The target is a bacterial stress-response A/B barrel domain-containing protein.

Target sequence: MLHHIVLFTWNDKVPAGHPAIAANELRQYAATLDGLVSYHCGPNAGHTPTAADFAVSAVFEDVAAWHAYDTADEHNRIRAEIFGPYVATRSVIQFDS

Starting nanobody, numbered sequentially along the chain: EVQLVESGGGLVKPGGSLRLSCAASGFTISDVDAAWFRQAPGKEREFVSAINGGGGTHYADSVKGRFTISRDNAKNSLYLQMNSLRAEDTAVYYCAAEVPPGPGVYLWYWGQGTLVTVSS

Predicted complex (target, then binder):
């Protein structure tokens, strides 16, 4: 199984409430997919001072399922419209289990 | 501006070979993840092969051992060598690349496609 984890920080343009909108967009998109074992995303819960602002934690059955998720038109739309204007940094890691 | 232009498609008999090319402009092909996808009539676009910025390659099970992805950094181009072609390989083949238009954001850009027909 392929683990896919992404961490974001927001820039100074991010509106209040935007992290909830972003999480909802991603969850709605994830619900349409095959080959997705688990999908969790959301804003920093506020328990540690060095935390990122938003994360995606997903598990795919295999690399092909991740490619289908990653390259879809709806994913591109979410990245361009929902994340692009407001993201300062992005960090990604993938590992097998 | 980001552009990807495929070429090299055509009609080929089963068991034959073709080499597809994808000329990239507006970005450096070796800096990004790049891939080939294909779409047969009446079907959804499906993954064929990828090469990442570090040179690692991946293939769909249906093409493994028959297709080889590569790139030429001097020509800023991506290639797909297709051997032992079968009727089920008939599709429009698309070149794609994941390019950052800005910090923290990556988008997939697509070419217009090149038709490969495998027929007796």

All structures here are computed, and each change in binding reflects how a prediction rates that variant's interface, with nothing measured.

## Round 1: E98R and G104H

The binder's CDR3 takes E98R and G104H, and the pair is predicted to be neutral. E98 forms a salt bridge with target R79, though it also lies near the acidic D70. Arginine gives up that bridge and meets a like charge in target R90. Meanwhile G104, which only grazes target V87 and R90, becomes a histidine that rests against A88 and T89 and hydrogen bonds to the A88 backbone.

Binder Y106 also trades its backbone hydrogen bond to target R79 for bonding and packing with D70, and binder E44 comes near target D34. Gains and losses may be cancelling. The starting design remains the current lead.

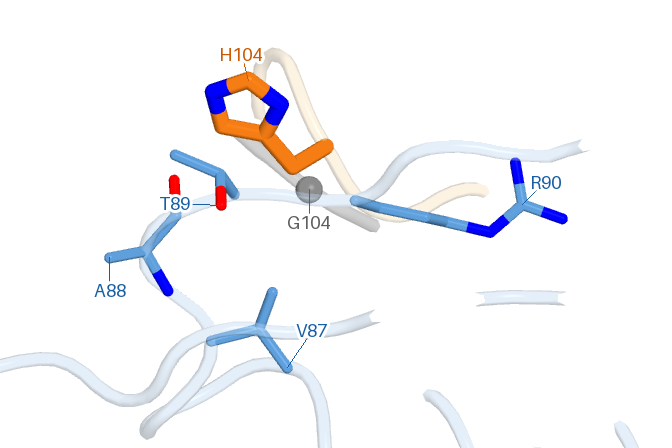
G104H is shown with the old residue in gray, the new side chain in orange and target V87, A88, T89 and R90 in blue. Here and below, any dashes link polar atoms that lie close in one sampled model; the text goes by what most predictions agree on, which may be fewer bonds.

## Round 2: A50Y and P103R

Combining A50Y in CDR2 with P103R in CDR3 leaves predicted binding about the same, and neither is kept. A50 sits at the edge of target H67, whereas the tyrosine lies against the helical residues N76 and A80. P103 brushes target V87 and A88, and the arginine finds no lasting partner. The nanobody docks differently here, so we learn little about how either side chain suits the original site.

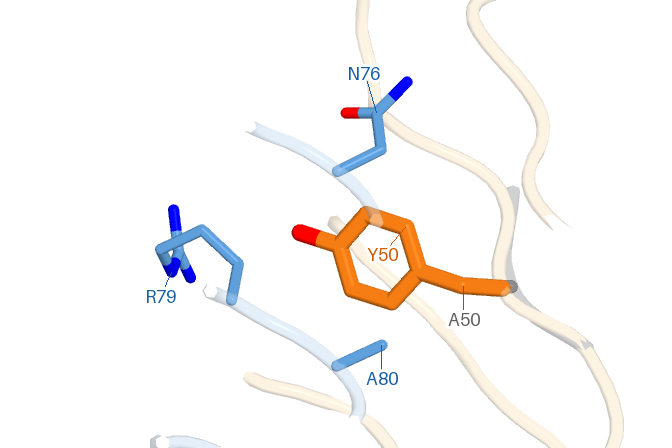
A50Y is shown beside target N76, R79 and A80, with the old binder superposed on the new pose.

## Round 3: G104M

On its own, G104M is computed to be unfavorable. Glycine lies lightly against target V87 and R90, but with methionine the nanobody cannot be placed reliably, so there are no new contacts to interpret. A long, flexible side chain may restrict the loop without offering a useful interaction in return.

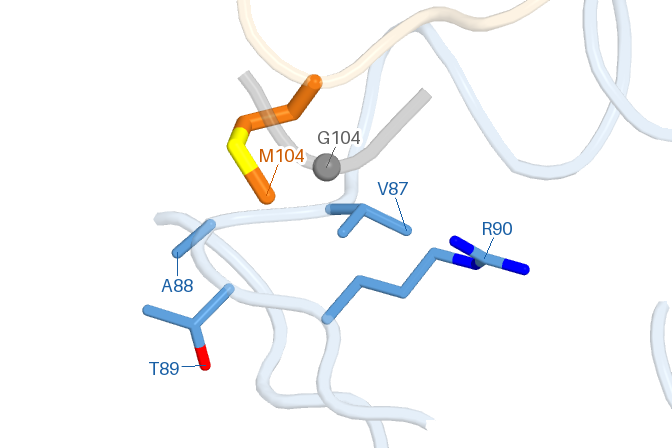
G104M is shown with target V87, A88, T89 and R90.

## Round 4: G104D

G104D also gives a poorer predicted binder. With target R90 near the glycine, one might expect an aspartate to form a salt bridge, but no dependable complex emerges. A nearby opposite charge is apparently not enough, perhaps because the carboxylate would have to shed water beside the nonpolar V87 of the target.

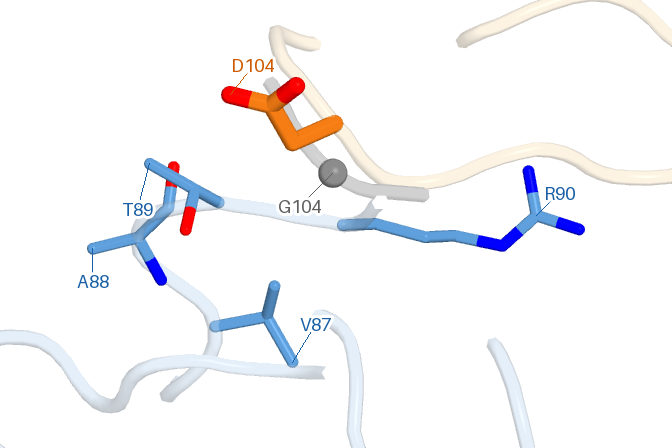
G104D is shown with target V87, A88, T89 and R90.

## Round 5: Y106R

Further along CDR3, Y106R is predicted to be neutral and is not carried forward. The tyrosine leans on target R90 while its backbone hydrogen bonds to target R79. Arginine keeps the backbone bond but replaces the packing with a positive charge close to R90. That so awkward an exchange is tolerated suggests the main chain does the useful work here.

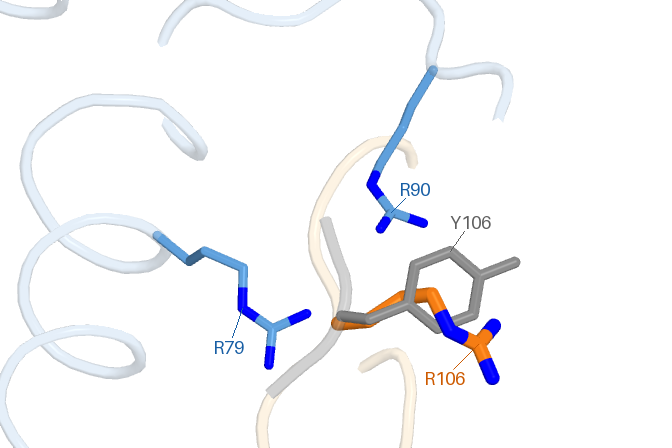
Y106R is shown with target R79 and R90.

## Round 6: E98H and G104F

E98H with G104F is strongly disfavored by the calculation. The edits remove the carboxylate that pairs with target R79 and put a bulky ring where glycine skirts target V87 and R90. The resulting docking is too uncertain to read, and this round cannot divide the damage between them.

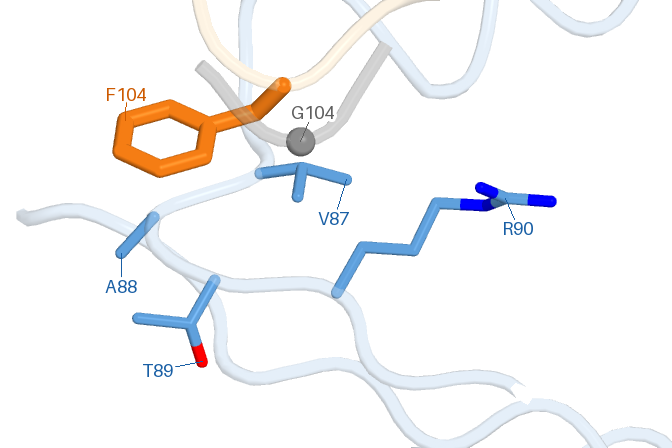
G104F is shown with target V87, A88, T89 and R90.

## Round 7: Y106Q

Y106Q is neither favored nor disfavored by the calculation, so the current lead stands. Glutamine loses the tyrosine's contact with target R90 and retains the backbone hydrogen bond to target R79. This agrees with round 5: quite different side chains serve about equally, probably because each presents the same backbone.

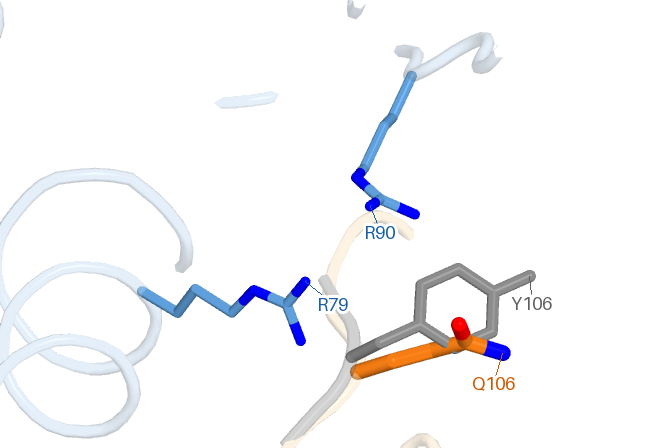
Y106Q is shown with target R79 and R90.

## Round 8: W108L

With W108L, near the end of CDR3, the nanobody is expected to be a much weaker binder. The tryptophan lies against the target's helical D70 and T71, hydrogen bonds to both the side chain and backbone of D70, and uses its own backbone to bond with N76. The leucine variant has no reliable placement. Leucine is hydrophobic but lacks the indole's broad face and NH donor, which suggests that hydrophobicity alone is insufficient here.

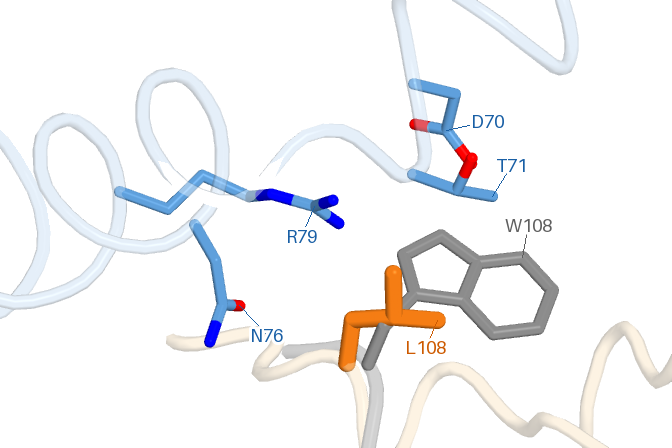
W108L is shown with target D70, T71, N76 and R79.

## Round 9: E98D and L107G

Together, E98D and L107G in CDR3 are predicted to be deleterious. Aspartate keeps the charge that pairs with target R79 but has a shorter reach. Glycine removes the leucine side chain that covers target N76, R79 and A80, and may loosen the loop too. Either could matter, and the modelled complex is too uncertain to say which.

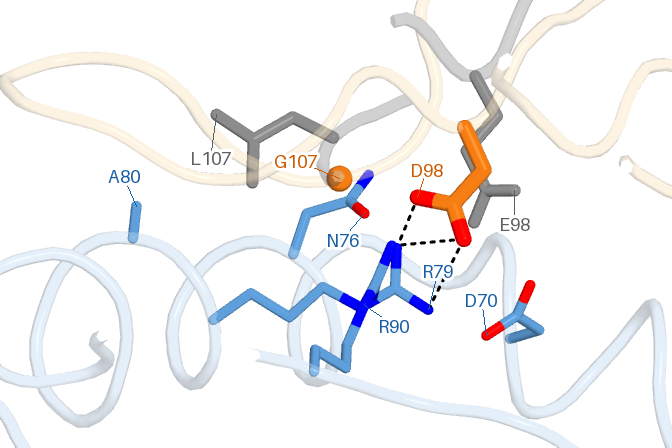
E98D and L107G are shown with target D70, N76, R79, A80 and R90.

## Round 10: H58D

In CDR2, H58D is computed to be strongly favorable, and this variant becomes the current lead. The histidine rests against target V63. Aspartate preserves that contact and adds a hydrogen bond to target H67, one helical turn along. A short carboxylate is a good acceptor for an imidazole NH, so the new bond is a plausible source of the gain. Since the edit comes alone, the credit belongs to position 58.

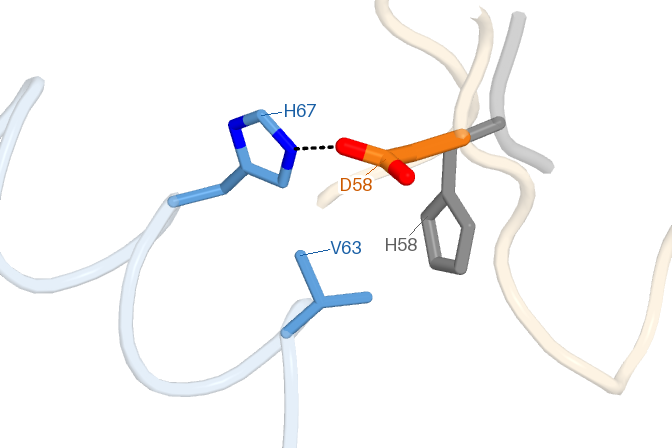
H58D is shown with target V63 and H67.

## Round 11: W108N

W108N, made on the lead that now carries D58, yields a far poorer predicted binder. The tryptophan's network with target D70, T71 and N76 gives way to a complex with no trustworthy arrangement. Asparagine can donate a hydrogen bond but has little reach or surface. Taken with the leucine result, this suggests the site needs size and hydrogen bonding in the same side chain.

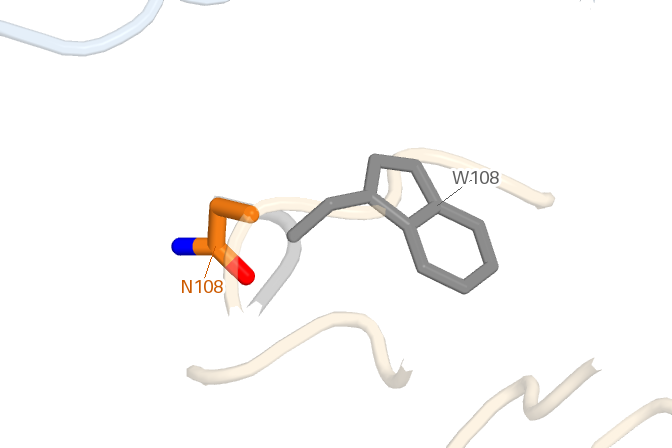
W108N is shown with the old binder superposed on the new pose and no target residue near enough to draw.

## Round 12: L107Q

L107Q is predicted to be highly deleterious. Leucine lies across target N76, R79 and A80, while glutamine ends up against T89 in a different binding orientation. The two side chains are similar in size, so the likely issue is polarity. The methyl of target A80 and the aliphatic parts of its neighbors probably suit a hydrocarbon better than an amide.

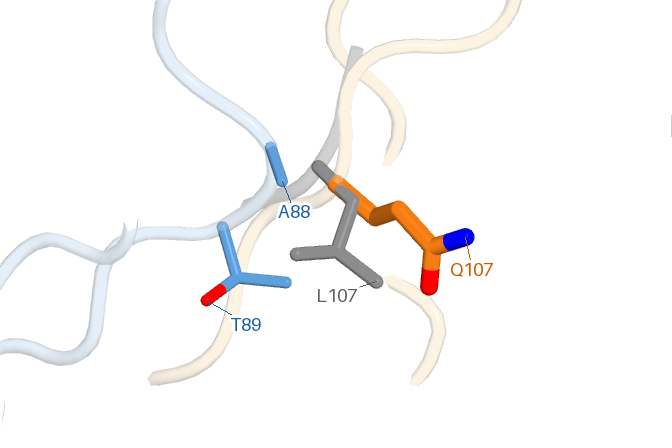
L107Q is shown beside target A88 and T89, with the old binder overlaid on the new pose.

## Round 13: E98H

The calculation strongly disfavors E98H by itself. The salt bridge to target R79 disappears, and histidine makes only glancing contact with D70 and R79. Binder Y106 also loses its backbone bond to target R79 and its contact with R90, while binder V105 settles against R79.

The glutamate may therefore both pair with R79 and hold it in position for the loop. E98R also breaks the bridge in round 1 without a net penalty, but that variant carries G104H and forms new hydrogen bonds that may compensate.

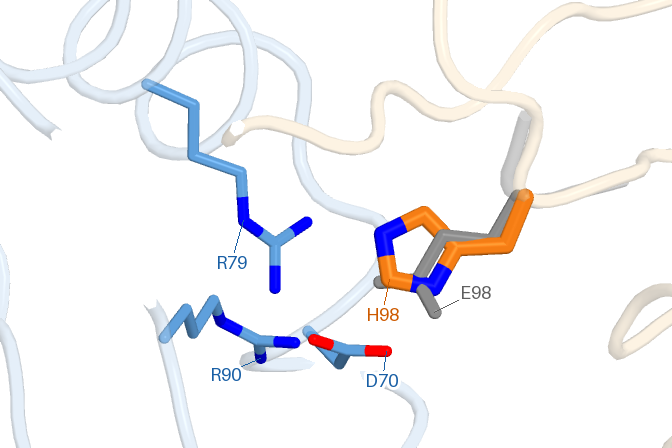
E98H is shown with target D70, R79 and R90.

## Round 14: D58L

D58L is expected to make a much weaker binder. Leucine still touches target V63 but cannot hydrogen bond to H67. The binder's framework suffers too, with F37 losing contact with target H67 and F47 with target A64. Histidine, aspartate and leucine all reach V63, so the bond to H67 seems to be what sets aspartate apart, perhaps by seating the framework against this helix.

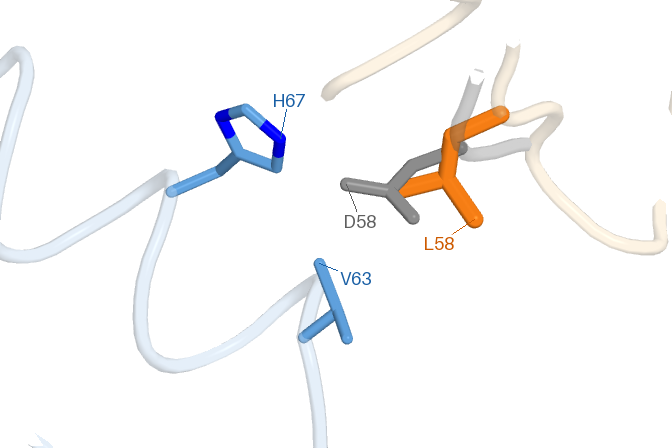
D58L is shown with target V63 and H67.

## Round 15: A50S

The small CDR2 edit A50S is computed to be unfavorable. Alanine just reaches target H67, and serine adds a hydrogen bond to it, so the contacts do not explain the result. Burying a hydroxyl may cost more than the bond returns, or it may compete with binder D58 for the same histidine.

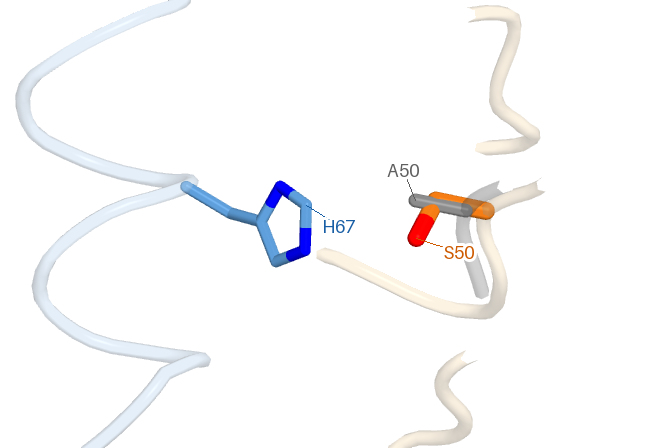
A50S is shown with target H67.

## Round 16: G104I and W108Y

G104I with W108Y makes a much poorer predicted binder. Isoleucine sits more fully against target V87 and A88 than glycine does, while binder Y106 loses touch with target R90. Tyrosine at 108 reproduces most of the tryptophan's interactions with target D70, T71 and N76, but misses the hydrogen bond to the D70 backbone. That loss fits the position's sensitivity in earlier rounds, although a β-branched residue replacing glycine could also strain the loop. Neither edit is tested alone.

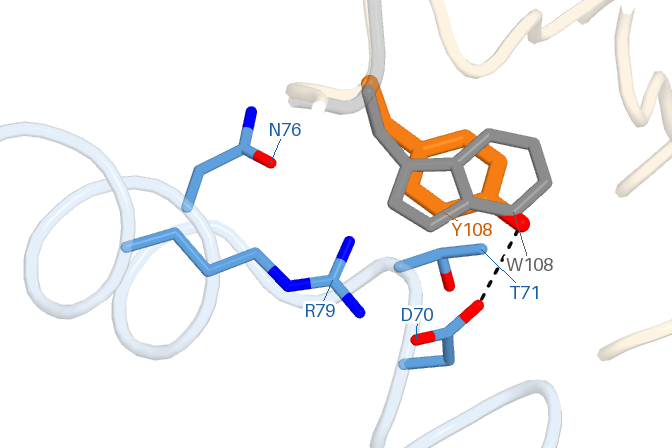
W108Y is shown with target D70, T71, N76 and R79.

## Round 17: E98W and L107S

Pairing E98W with L107S is predicted to be severely deleterious. Tryptophan cannot form the salt bridge to target R79, and serine offers little of the nonpolar surface that leucine lays over N76, R79 and A80. The new placement is too doubtful to analyze, but the result agrees with the single edits at these positions in rounds 12 and 13.

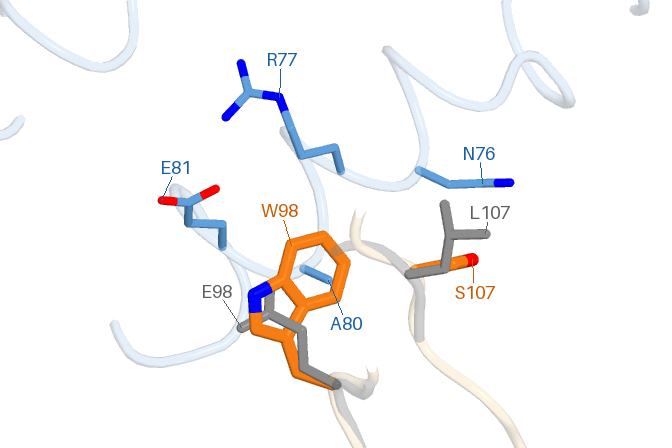
E98W and L107S are shown near target N76, R77, A80 and E81, with the old binder superposed on the new pose.

## Round 18: P101V and G104H

P101V and G104H in CDR3 together give a better predicted binder, and both join D58 in the current lead. Neither proline nor valine at 101 makes a persistent target contact. H104 turns glycine's faint contacts into packing against target V87 and A88, and hydrogen bonds to the backbone of A88, a strand residue. Binder F37 gains contact with target A68, while binder Y106 and L107 lose their packing with target R90 and R79, respectively.

The A88 bond also appears in round 1, and an imidazole can donate to a backbone carbonyl where methionine and aspartate cannot. That makes H104 an attractive explanation, but V101 could contribute by reshaping the loop, so the gain belongs to the pair.

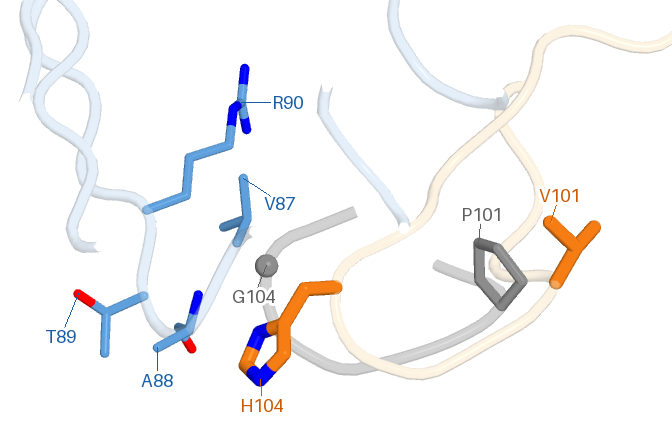
G104H and P101V are shown with target V87, A88, T89 and R90.

## Round 19: H104Y and L107Q

H104Y combined with L107Q is strongly disfavored by the calculation. The nanobody shifts to another orientation, in which position 104 leaves target V87 and A88 for a main-chain hydrogen bond with V92. Position 107 leaves target N76 and A80 and only skims A88 and T89. L107Q alone already displaces the binder in round 12, so the tyrosine's own effect is unclear.

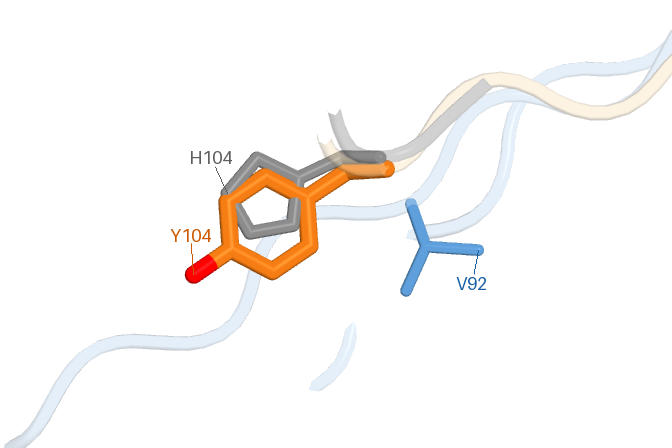
H104Y is shown beside target V92, with the old binder overlaid on the new pose.

## The final design and what the target wants

The best design is the lead from round 18, carrying H58D, P101V and G104H. It is expected to be a much stronger binder than the starting nanobody, and its interface is modelled with confidence.

Final sequence: EVQLVESGGGLVKPGGSLRLSCAASGFTISDVDAAWFRQAPGKEREFVSAINGGGGTDYADSVKGRFTISRDNAKNSLYLQMNSLRAEDTAVYYCAAEVPVGPHVYLWYWGQGTLVTVSS

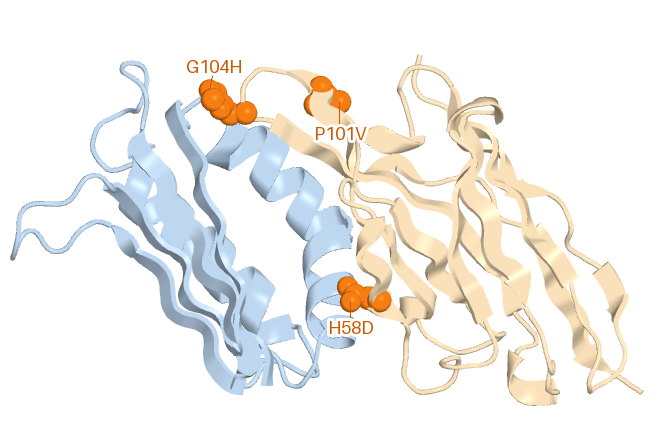
The whole final complex is shown with the target in pale blue, the binder in pale orange and the side chains that differ from the start as orange spheres.

Along the target's helical surface from V63 to T71, the predictions favor nonpolar packing with precisely placed hydrogen bonds. Binder position 58 does best as aspartate, bonded to target H67, and 50 does better as alanine than as serine. Position 108 calls for tryptophan, which covers target D70 and T71 and bonds to both the side chain and backbone of D70. The binder's framework aromatics F37, F47 and W110 complete this face, though no edit tests them.

Around target N76, R79 and A80, the calculation prefers glutamate at binder position 98 for the salt bridge and leucine at 107 for nonpolar cover. Binder position 106 appears to work through its backbone and accepts tyrosine, arginine or glutamine. At target V87 and A88, the favored arrangement is a binder histidine at 104 bonding to the strand backbone, accompanied by valine at 101.

The predictions argue against shrinking W108, making L107 polar, removing the carboxylate at 58 or 98 without compensation, and putting methionine or aspartate at 104. They also caution against trusting an added hydrogen bond on sight, since D58 and S50 each bond to target H67 and move predicted binding in opposite directions.